A minibinder against a Nitrososphaerota polymerase nucleotidyl transferase domain-containing protein

The binder covered a largely helical surface on the polymerase nucleotidyl transferase domain-containing protein from Nitrososphaerota, where a strip of aliphatic and aromatic side chains ran between charged residues. All structures and binding effects described here were predicted by computation, and none was measured.

Target sequence: MLYSINKGGIIYDELRRIFMKYELLDEIIASKLPAAGNIRYALIYGSFAKGTEREGSDVDLLIVGDVDEEALLKSISEAQGRIGREINYILWSEKEFLDKVRKRIPLLNDISKTPVIMMIGDENEFKRTIKQKASREVPV

Starting sequence of the 79-residue minibinder: HLSPEEERERRETLNIIIAILKIFLEEYKERLKKAIEELAKVPDPDSERGEKLKLKIGISQRAIKFAESLIEWNKEGLQ

Predicted starting complex, target first:
Amino acid sequence: MLYSINKGGIIYDELRRIFMKYELLDEIIASKLPAAGNIRYALIYGSFAKGTEREGSDVDLLIVGDVDEEALLKSISEAQGRIGREINYILWSEKEFLDKVRKRIPLLNDISKTPVIMMIGDENEFKRTIKQKASREVPV
Amino acid sequence: HLSPEEERERRETLNIIIAILKIFLEEYKERLKKAIEELAKVPDPDSERGEKLKLKIGISQRAIKFAESLIEWNKEGLQ
Repeated sequence: MLYSINKGGIIYDELRRIFMKYELLDEIIASKLPAAGNIRYALIYGSFAKGTEREGSDVDLLIVGDVDEEALLKSISEAQGRIGREINYILWSEKEFLDKVRKRIPLLNDISKTPVIMMIGDENEFKRTIKQKASREVPV
Repeated sequence: HLSPEEERERRETLNIIIAILKIFLEEYKERLKKAIEELAKVPDPDSERGEKLKLKIGISQRAIKFAESLIEWNKEGLQ
């Protein structure tokens, strides 16, 4: 037998962590972020989204929308308490987002090439916008 | 190309995963049932208590679907 007698316990713990993470992310989307305003995109990127995060690693959050930043900060603070991790966020208006896409800033280039956890908005639309000139992806 | 031993190990692992997912599925079904029963007792479903129960119902429903999808995926790996 190549595995220890604890194989079932290891698999149980791994699956339990996956479901706990799913529940926490679902709760944040449903109760915290939408209260701050009209959000076009909200996504987790970086080590957490790539599955390379370490215990206690920060959650990196990008928010694109028309939101009250004071309300957002309050919601982020509450979410940090619930998930037990620091949330670093970037807040852009949709206009600011499109301007940064045009300028090809390094952050968006990296995000376009890596996995993300899309909590609000369409991931395919988001990544297409980053990879192309904004004029080709403008809705009719 | 898996050896007979590697294939037996792979199938054992998939069966363990499926068994655990079925346990989680039943846990979420029970959470859903209890949340629905509790919501029915709340005089104003739009109250803070009512809204928290609706959230729990939604989370439980989506977790049930997630568990069912994972069970199906691992069962297909046994075909």

In the starting model, the binder's first helix laid Ile16, Ile20, Leu21, Phe24 and Tyr28 along the strip formed by target Ile11, Tyr12, Leu15 and Phe19. Its second helix brought Phe66, Ala67 and Leu70 against target Phe19, and salt bridges linked the binder to target Lys7, Arg16, Glu23 and Asp26. Each candidate was made by mutating the current lead, the best binder design up to that point.

With p.Phe24Asn, the binder was predicted to bind much more weakly. Phe24, on the first helix, had rested against target Tyr12, Leu15, Arg16 and Phe19, whereas the asparagine candidate could not be placed reliably. A small polar amide was probably a poor substitute for a ring covering the middle of the hydrophobic strip.

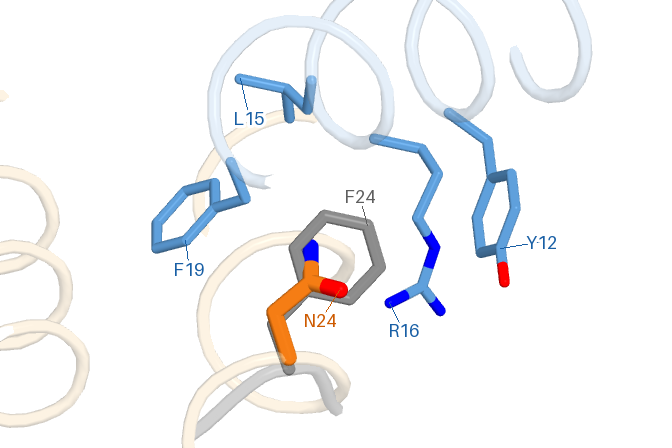
Binder p.Phe24Asn is overlaid on the lead's pose, with the old side chain in gray, the new one in orange, and target Tyr12, Leu15, Arg16 and Phe19 in blue. The close-ups each come from a single predicted structure, whose polar contacts are dashed; only those that persist from model to model count as bonds in the text.

The mutation p.Ile17Asp made the modelled interface deteriorate sharply. Ile17, on the first helix, had only grazed target Ile11 and Leu15, yet aspartate left no dependable bound arrangement. Losing such light contacts hardly explained the result; the cost of bringing a charge close to nonpolar residues may have.

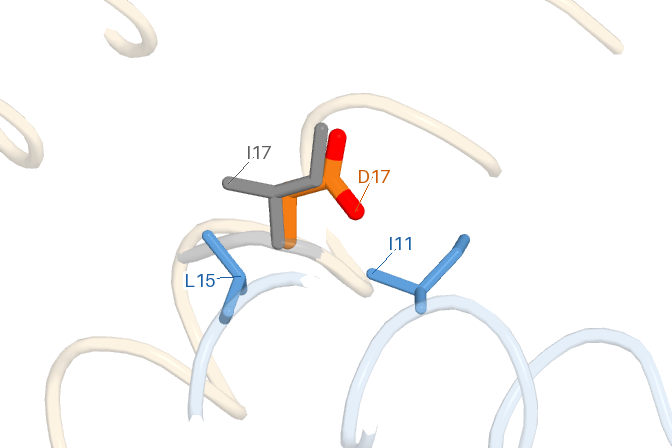
Binder p.Ile17Asp is overlaid on the lead's pose beside target Ile11 and Leu15.

A candidate combining p.Glu9Ala and p.Ile16Leu was predicted to bind far more weakly. Near the start of the first helix, Ala9 gave up the salt bridge to target Lys7 and scarcely reached that residue. Leu16 kept the contact with target Ile11 and added one with Lys7. The lost charge pair or the altered side-chain branching could have been responsible.

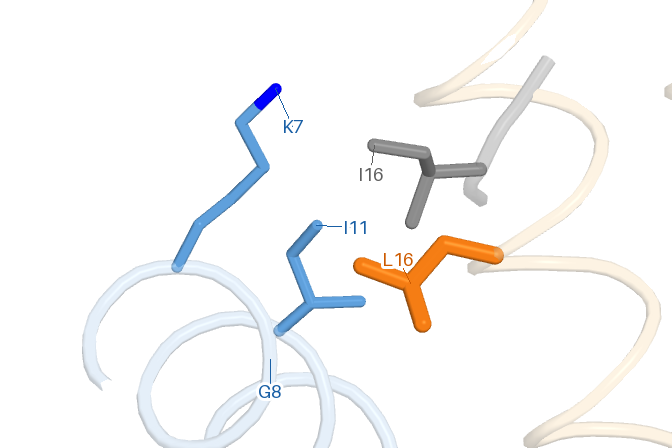
Binder p.Ile16Leu is shown with target Lys7, Gly8 and Ile11.

For p.Ile20Met, the prediction was weaker binding. Ile20 had lain against target Ile11, Tyr12 and Leu15. Methionine kept Tyr12 and Leu15 but exchanged Ile11 for Gly8, while binder Ile17 came to rest on target Ile11. The longer, more flexible chain may have fitted this stretch less well than a compact, branched one.

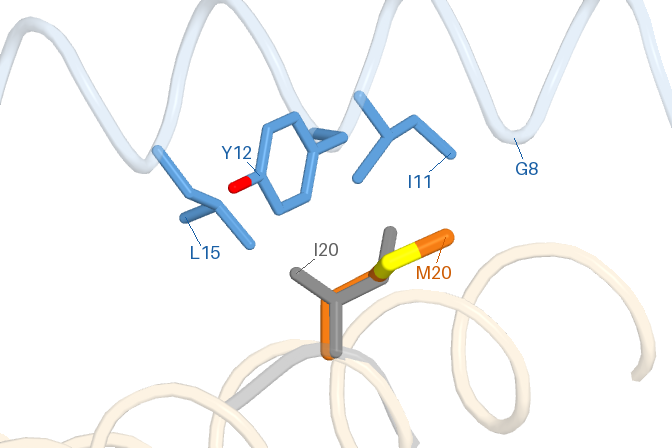
Binder p.Ile20Met is shown with target Gly8, Ile11, Tyr12 and Leu15, with the earlier binder superimposed on the new pose.

When p.Phe24Lys and p.Phe66Ile were introduced together, the modelled interface deteriorated severely. Phe24 had covered target Tyr12, Leu15, Arg16 and Phe19, and Phe66 had met target Ile18, Phe19 and Tyr22. No trustworthy complex emerged for the candidate. Each helix had lost a ring, and lysine would have brought a like charge near target Arg16, but these possible costs could not be separated.

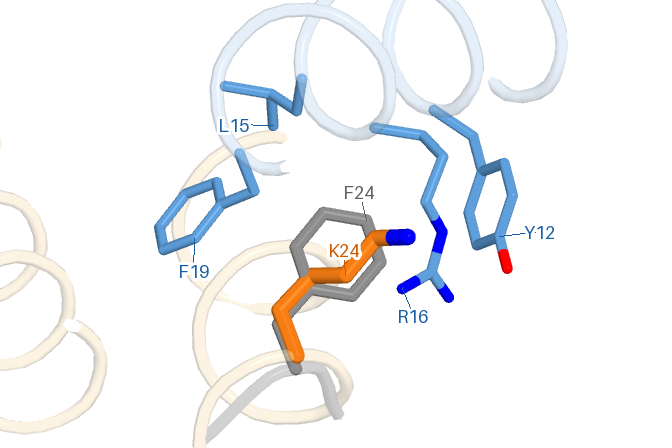
Binder p.Phe24Lys is overlaid on the lead's pose among target Tyr12, Leu15, Arg16 and Phe19.

The candidate carrying p.Glu27Ser and p.Phe66Gln was predicted to bind more weakly. On the first helix, Ser27 lost the salt bridge to target Arg16 and found no lasting partner. Gln66 stayed against target Phe19 and Tyr22 and hydrogen-bonded to the latter, but no longer reached Ile18. The new bond apparently did not offset the combined losses.

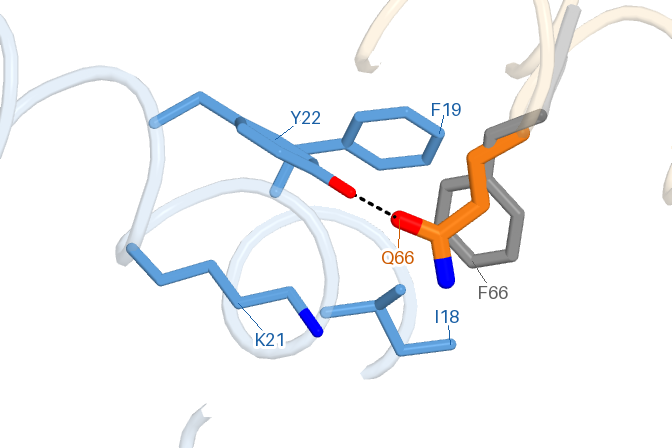
Binder p.Phe66Gln is shown with target Ile18, Phe19, Lys21 and Tyr22, with the earlier binder superimposed on the new pose.

With p.Tyr28Leu, the modelled interface deteriorated greatly. Tyr28, on the first helix, had leaned on target Phe19 and Glu23 and hydrogen-bonded to Glu23; the leucine candidate had no well-defined placement. Tyrosine plausibly suited this boundary between nonpolar and charged surface because it offered both a ring and a hydroxyl.

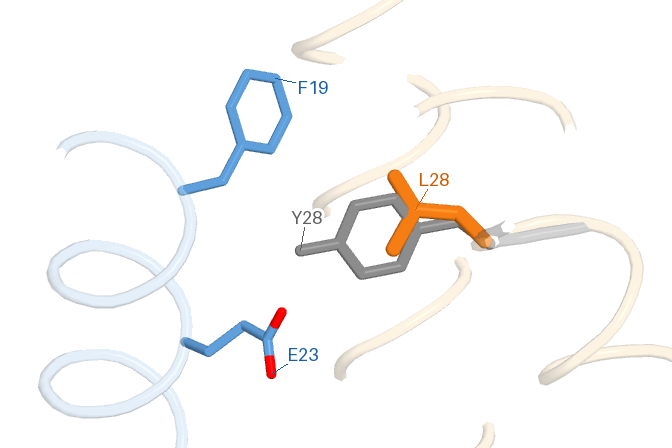
Binder p.Tyr28Leu is overlaid on the lead's pose next to target Phe19 and Glu23.

The mutation p.Glu12Asp left predicted binding about the same. Glu12, on the first helix, had only brushed target Lys7, and the shorter aspartate made no persistent contact, consistent with a peripheral position. The starting design remained the current lead.

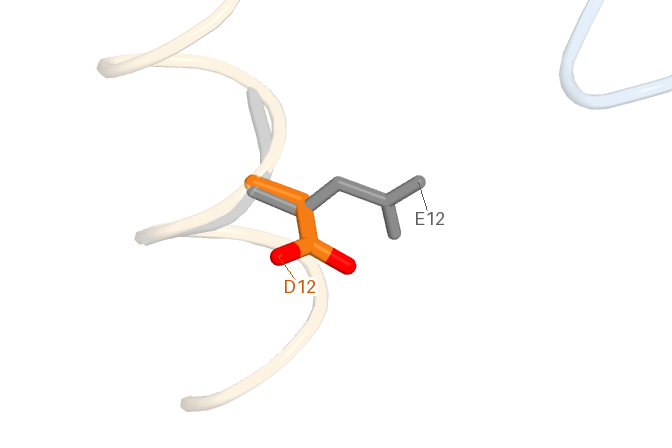
Binder p.Glu12Asp is shown with the earlier binder superimposed on the new pose and no target residue near enough to draw.

A candidate with p.Ile20Thr and p.Ala63Gly was predicted to bind much more tightly and became the current lead. Thr20 retained target Tyr12 and Leu15 but released Ile11. On the second helix, Ala63 had scarcely met target Phe19, whereas Gly63 formed a backbone hydrogen bond with target Tyr22. Binder Ile59 also gained packing and a backbone hydrogen bond with that tyrosine. Removing the alanine methyl may have let the tyrosine approach the helix, although this candidate alone could not assign the gain to either mutation.

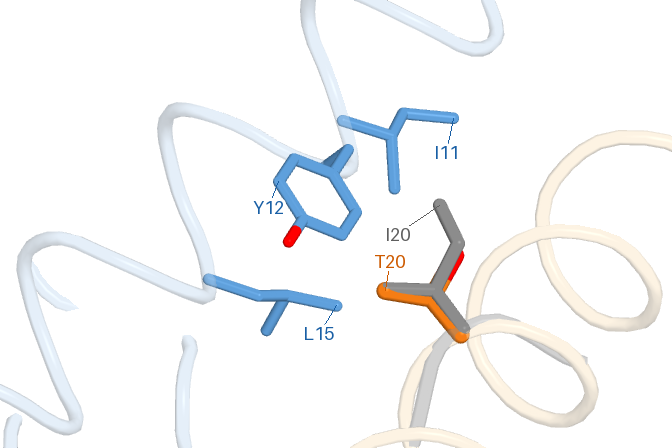
Binder p.Ile20Thr is shown with target Ile11, Tyr12 and Leu15, with the earlier binder superimposed on the new pose.

After p.Glu9Gln, the modelled interface was essentially unchanged, and the mutation was not kept. In the current lead Glu9 only skimmed target Lys7, as did glutamine, so removing the charge probably had little to disrupt.

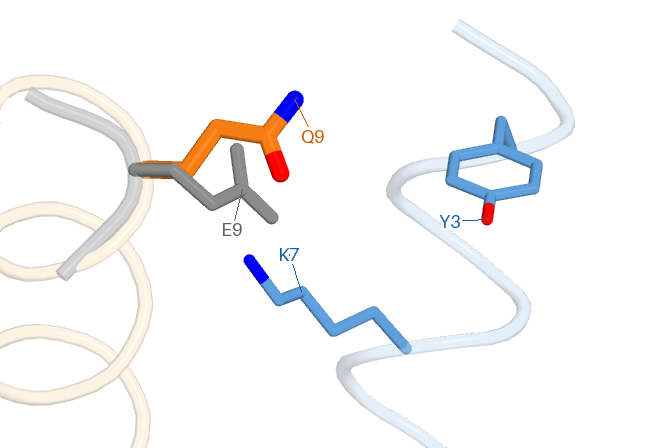
Binder p.Glu9Gln is shown near target Tyr3 and Lys7.

The p.Phe66Lys candidate was predicted to bind far more weakly. In the current lead, Phe66 reached target Ala49 and Ile117 as well as Ile18, Phe19 and Tyr22. Lysine kept only Phe19 and Tyr22, and the links from binder Ile59 and Gly63 to target Tyr22 disappeared. A slender, charged chain seemed unable to fill this mostly nonpolar pocket.

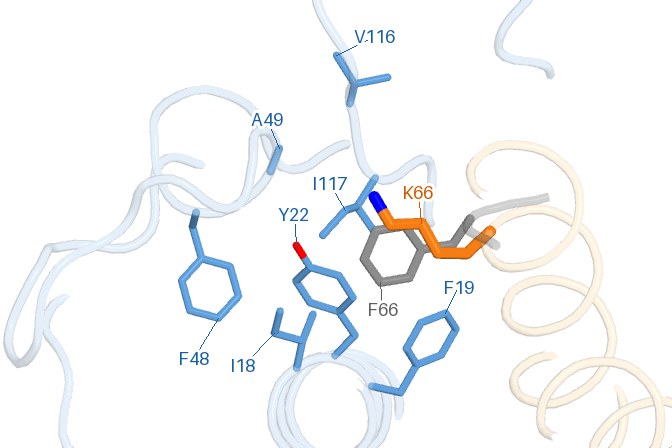
Binder p.Phe66Lys is shown with target Ile18, Phe19, Tyr22, Phe48, Ala49, Val116 and Ile117.

With p.Phe66Trp, the modelled interface improved, and this candidate became the current lead. Tryptophan preserved the phenylalanine's contacts, added target Phe48 and hydrogen-bonded to the backbone of target Ala49. Binder Ile16 also gained contact with target Gly8. The larger indole probably filled the pocket more completely, while its NH supplied a donor that phenylalanine lacked.

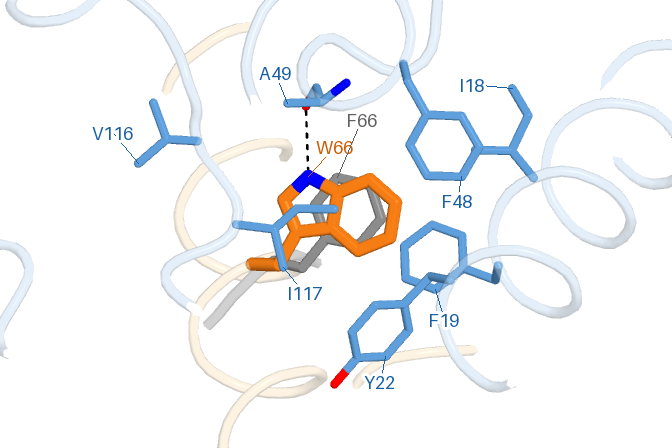
Binder p.Phe66Trp is shown with target Ile18, Phe19, Tyr22, Phe48, Ala49, Val116 and Ile117.

The mutation p.Trp66Gln gave a binder predicted to bind much more weakly. Glutamine still touched target Phe19, Tyr22 and Ile117 and bonded to the Ala49 backbone, but lost Ile18 and Phe48. Binder Ile59 and Gly63 lost their hold on target Tyr22, although binder Arg62 gained packing against target Asp26. The hydrogen bond to Ala49 thus appeared insufficient without aromatic bulk.

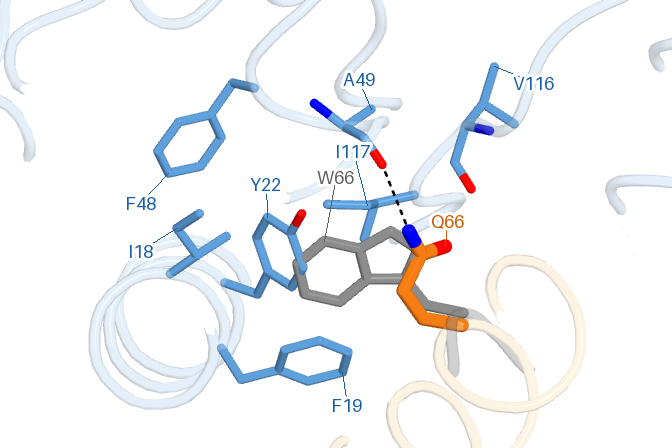
Binder p.Trp66Gln is shown with target Ile18, Phe19, Tyr22, Phe48, Ala49, Val116 and Ile117.

Pairing p.Glu27Asp with p.Tyr28Gln caused the modelled interface to deteriorate sharply. Glu27 had formed a salt bridge with target Arg16, and Tyr28 had engaged target Phe19 and Glu23; the candidate could not be positioned with confidence. The acid's shorter reach, the missing ring or both may have mattered.

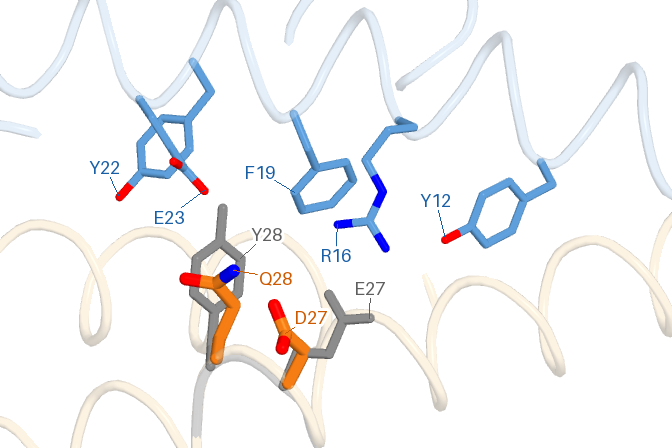
Binder p.Glu27Asp and p.Tyr28Gln are overlaid on the lead's pose with target Tyr12, Arg16, Phe19, Tyr22 and Glu23.

The p.Ile17Val candidate was predicted to bind about as tightly as the current lead, which was retained. Like isoleucine, valine made only glancing contact with target Ile11 and Leu15. Set beside the aspartate result, this suggested that nonpolar character mattered more here than exact size.

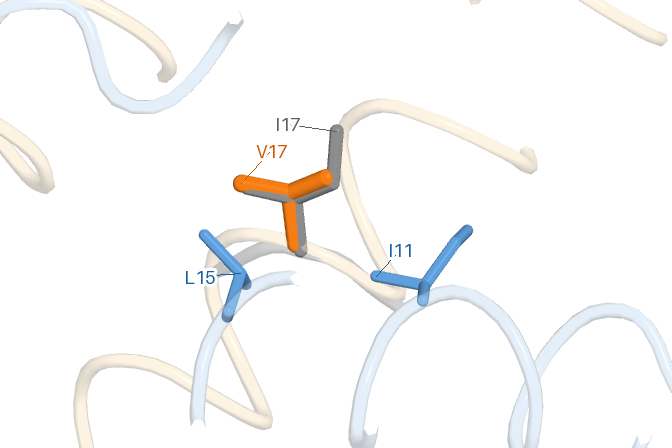
Binder p.Ile17Val is shown beside target Ile11 and Leu15.

The reversion p.Thr20Ile made no appreciable difference to predicted binding, and Thr20 stayed. Isoleucine regained target Ile11 alongside Tyr12 and Leu15, while binder Ile16 lost target Gly8. Either branched residue seemed to serve, which pointed to p.Ala63Gly as the source of the earlier joint gain, although this comparison was made with Trp66 present.

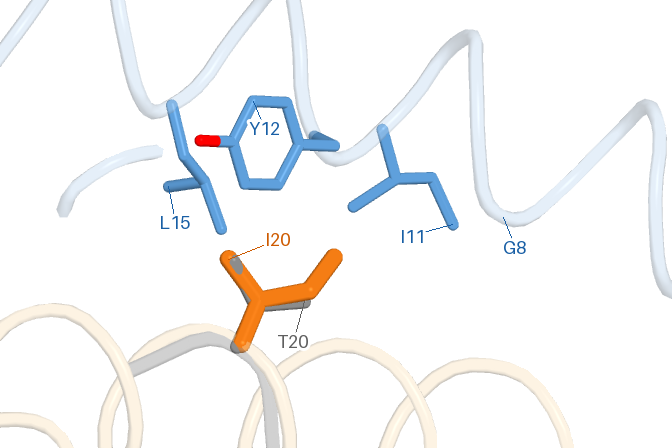
Binder p.Thr20Ile is shown with target Gly8, Ile11, Tyr12 and Leu15.

With p.Thr13Tyr, the modelled interface neither improved nor deteriorated noticeably, and the current lead stood. Thr13, on the first helix, had rested on and hydrogen-bonded to target Lys7. Tyrosine lay against target Ile11 instead, and binder Ile16 lost target Gly8. The new packing may have roughly balanced those losses.

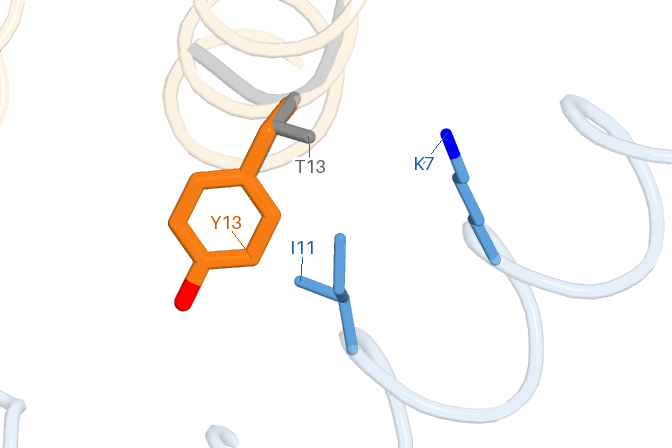
Binder p.Thr13Tyr is shown with target Lys7 and Ile11.

A candidate bearing p.Tyr28Phe and p.Arg62His was predicted to bind far more weakly. Tyr28 had hydrogen-bonded to target Glu23, while Arg62, on the second helix, had formed a salt bridge with target Asp26 and touched Met119. No reliable bound model resulted. Phenylalanine lacked the hydroxyl, and histidine was shorter and probably uncharged, so either could have undermined pairing with the target's acidic edge.

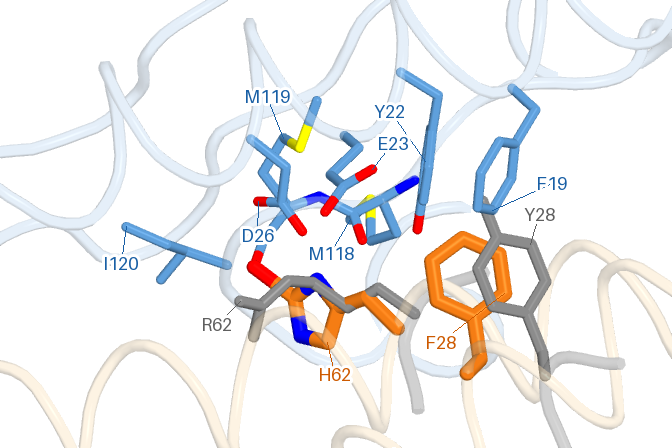
Binder p.Tyr28Phe and p.Arg62His are shown with target Phe19, Tyr22, Glu23, Asp26, Met118, Met119 and Ile120.

The best design overall carried p.Ile20Thr, p.Ala63Gly and p.Phe66Trp. It was predicted to bind much more tightly than the starting design, and its interface was modelled with confidence.

Final sequence: HLSPEEERERRETLNIIIATLKIFLEEYKERLKKAIEELAKVPDPDSERGEKLKLKIGISQRGIKWAESLIEWNKEGLQ

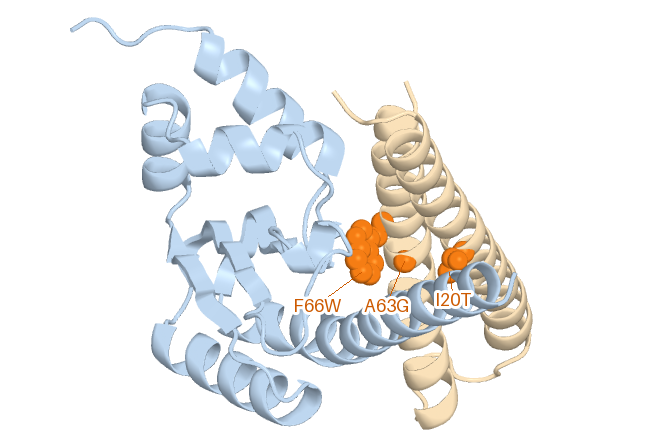
The final complex is shown with the target in pale blue, the binder in pale orange and the side chains that differ from the start as orange spheres.

Taken together, the predictions favored a binder that surrounded target Phe19 with aromatic side chains: phenylalanine at position 24 on the hydrophobic strip, tyrosine at 28 reaching target Glu23, and tryptophan at 66 extending to target Phe48 and Ala49. They also appeared to favor glycine at 63 beside target Tyr22, threonine or isoleucine rather than methionine at 20, and a nonpolar residue at 17. The favored design paired binder Glu27 with target Arg16, and binder Arg31 and Arg62 with target Glu23 and Asp26, although these salt bridges were never tested alone. Binder positions 9, 12 and 13 tolerated the single mutations tried. The predictions weighed most heavily against a negative charge at binder position 17 and against giving up the rings at 24, 28 or 66.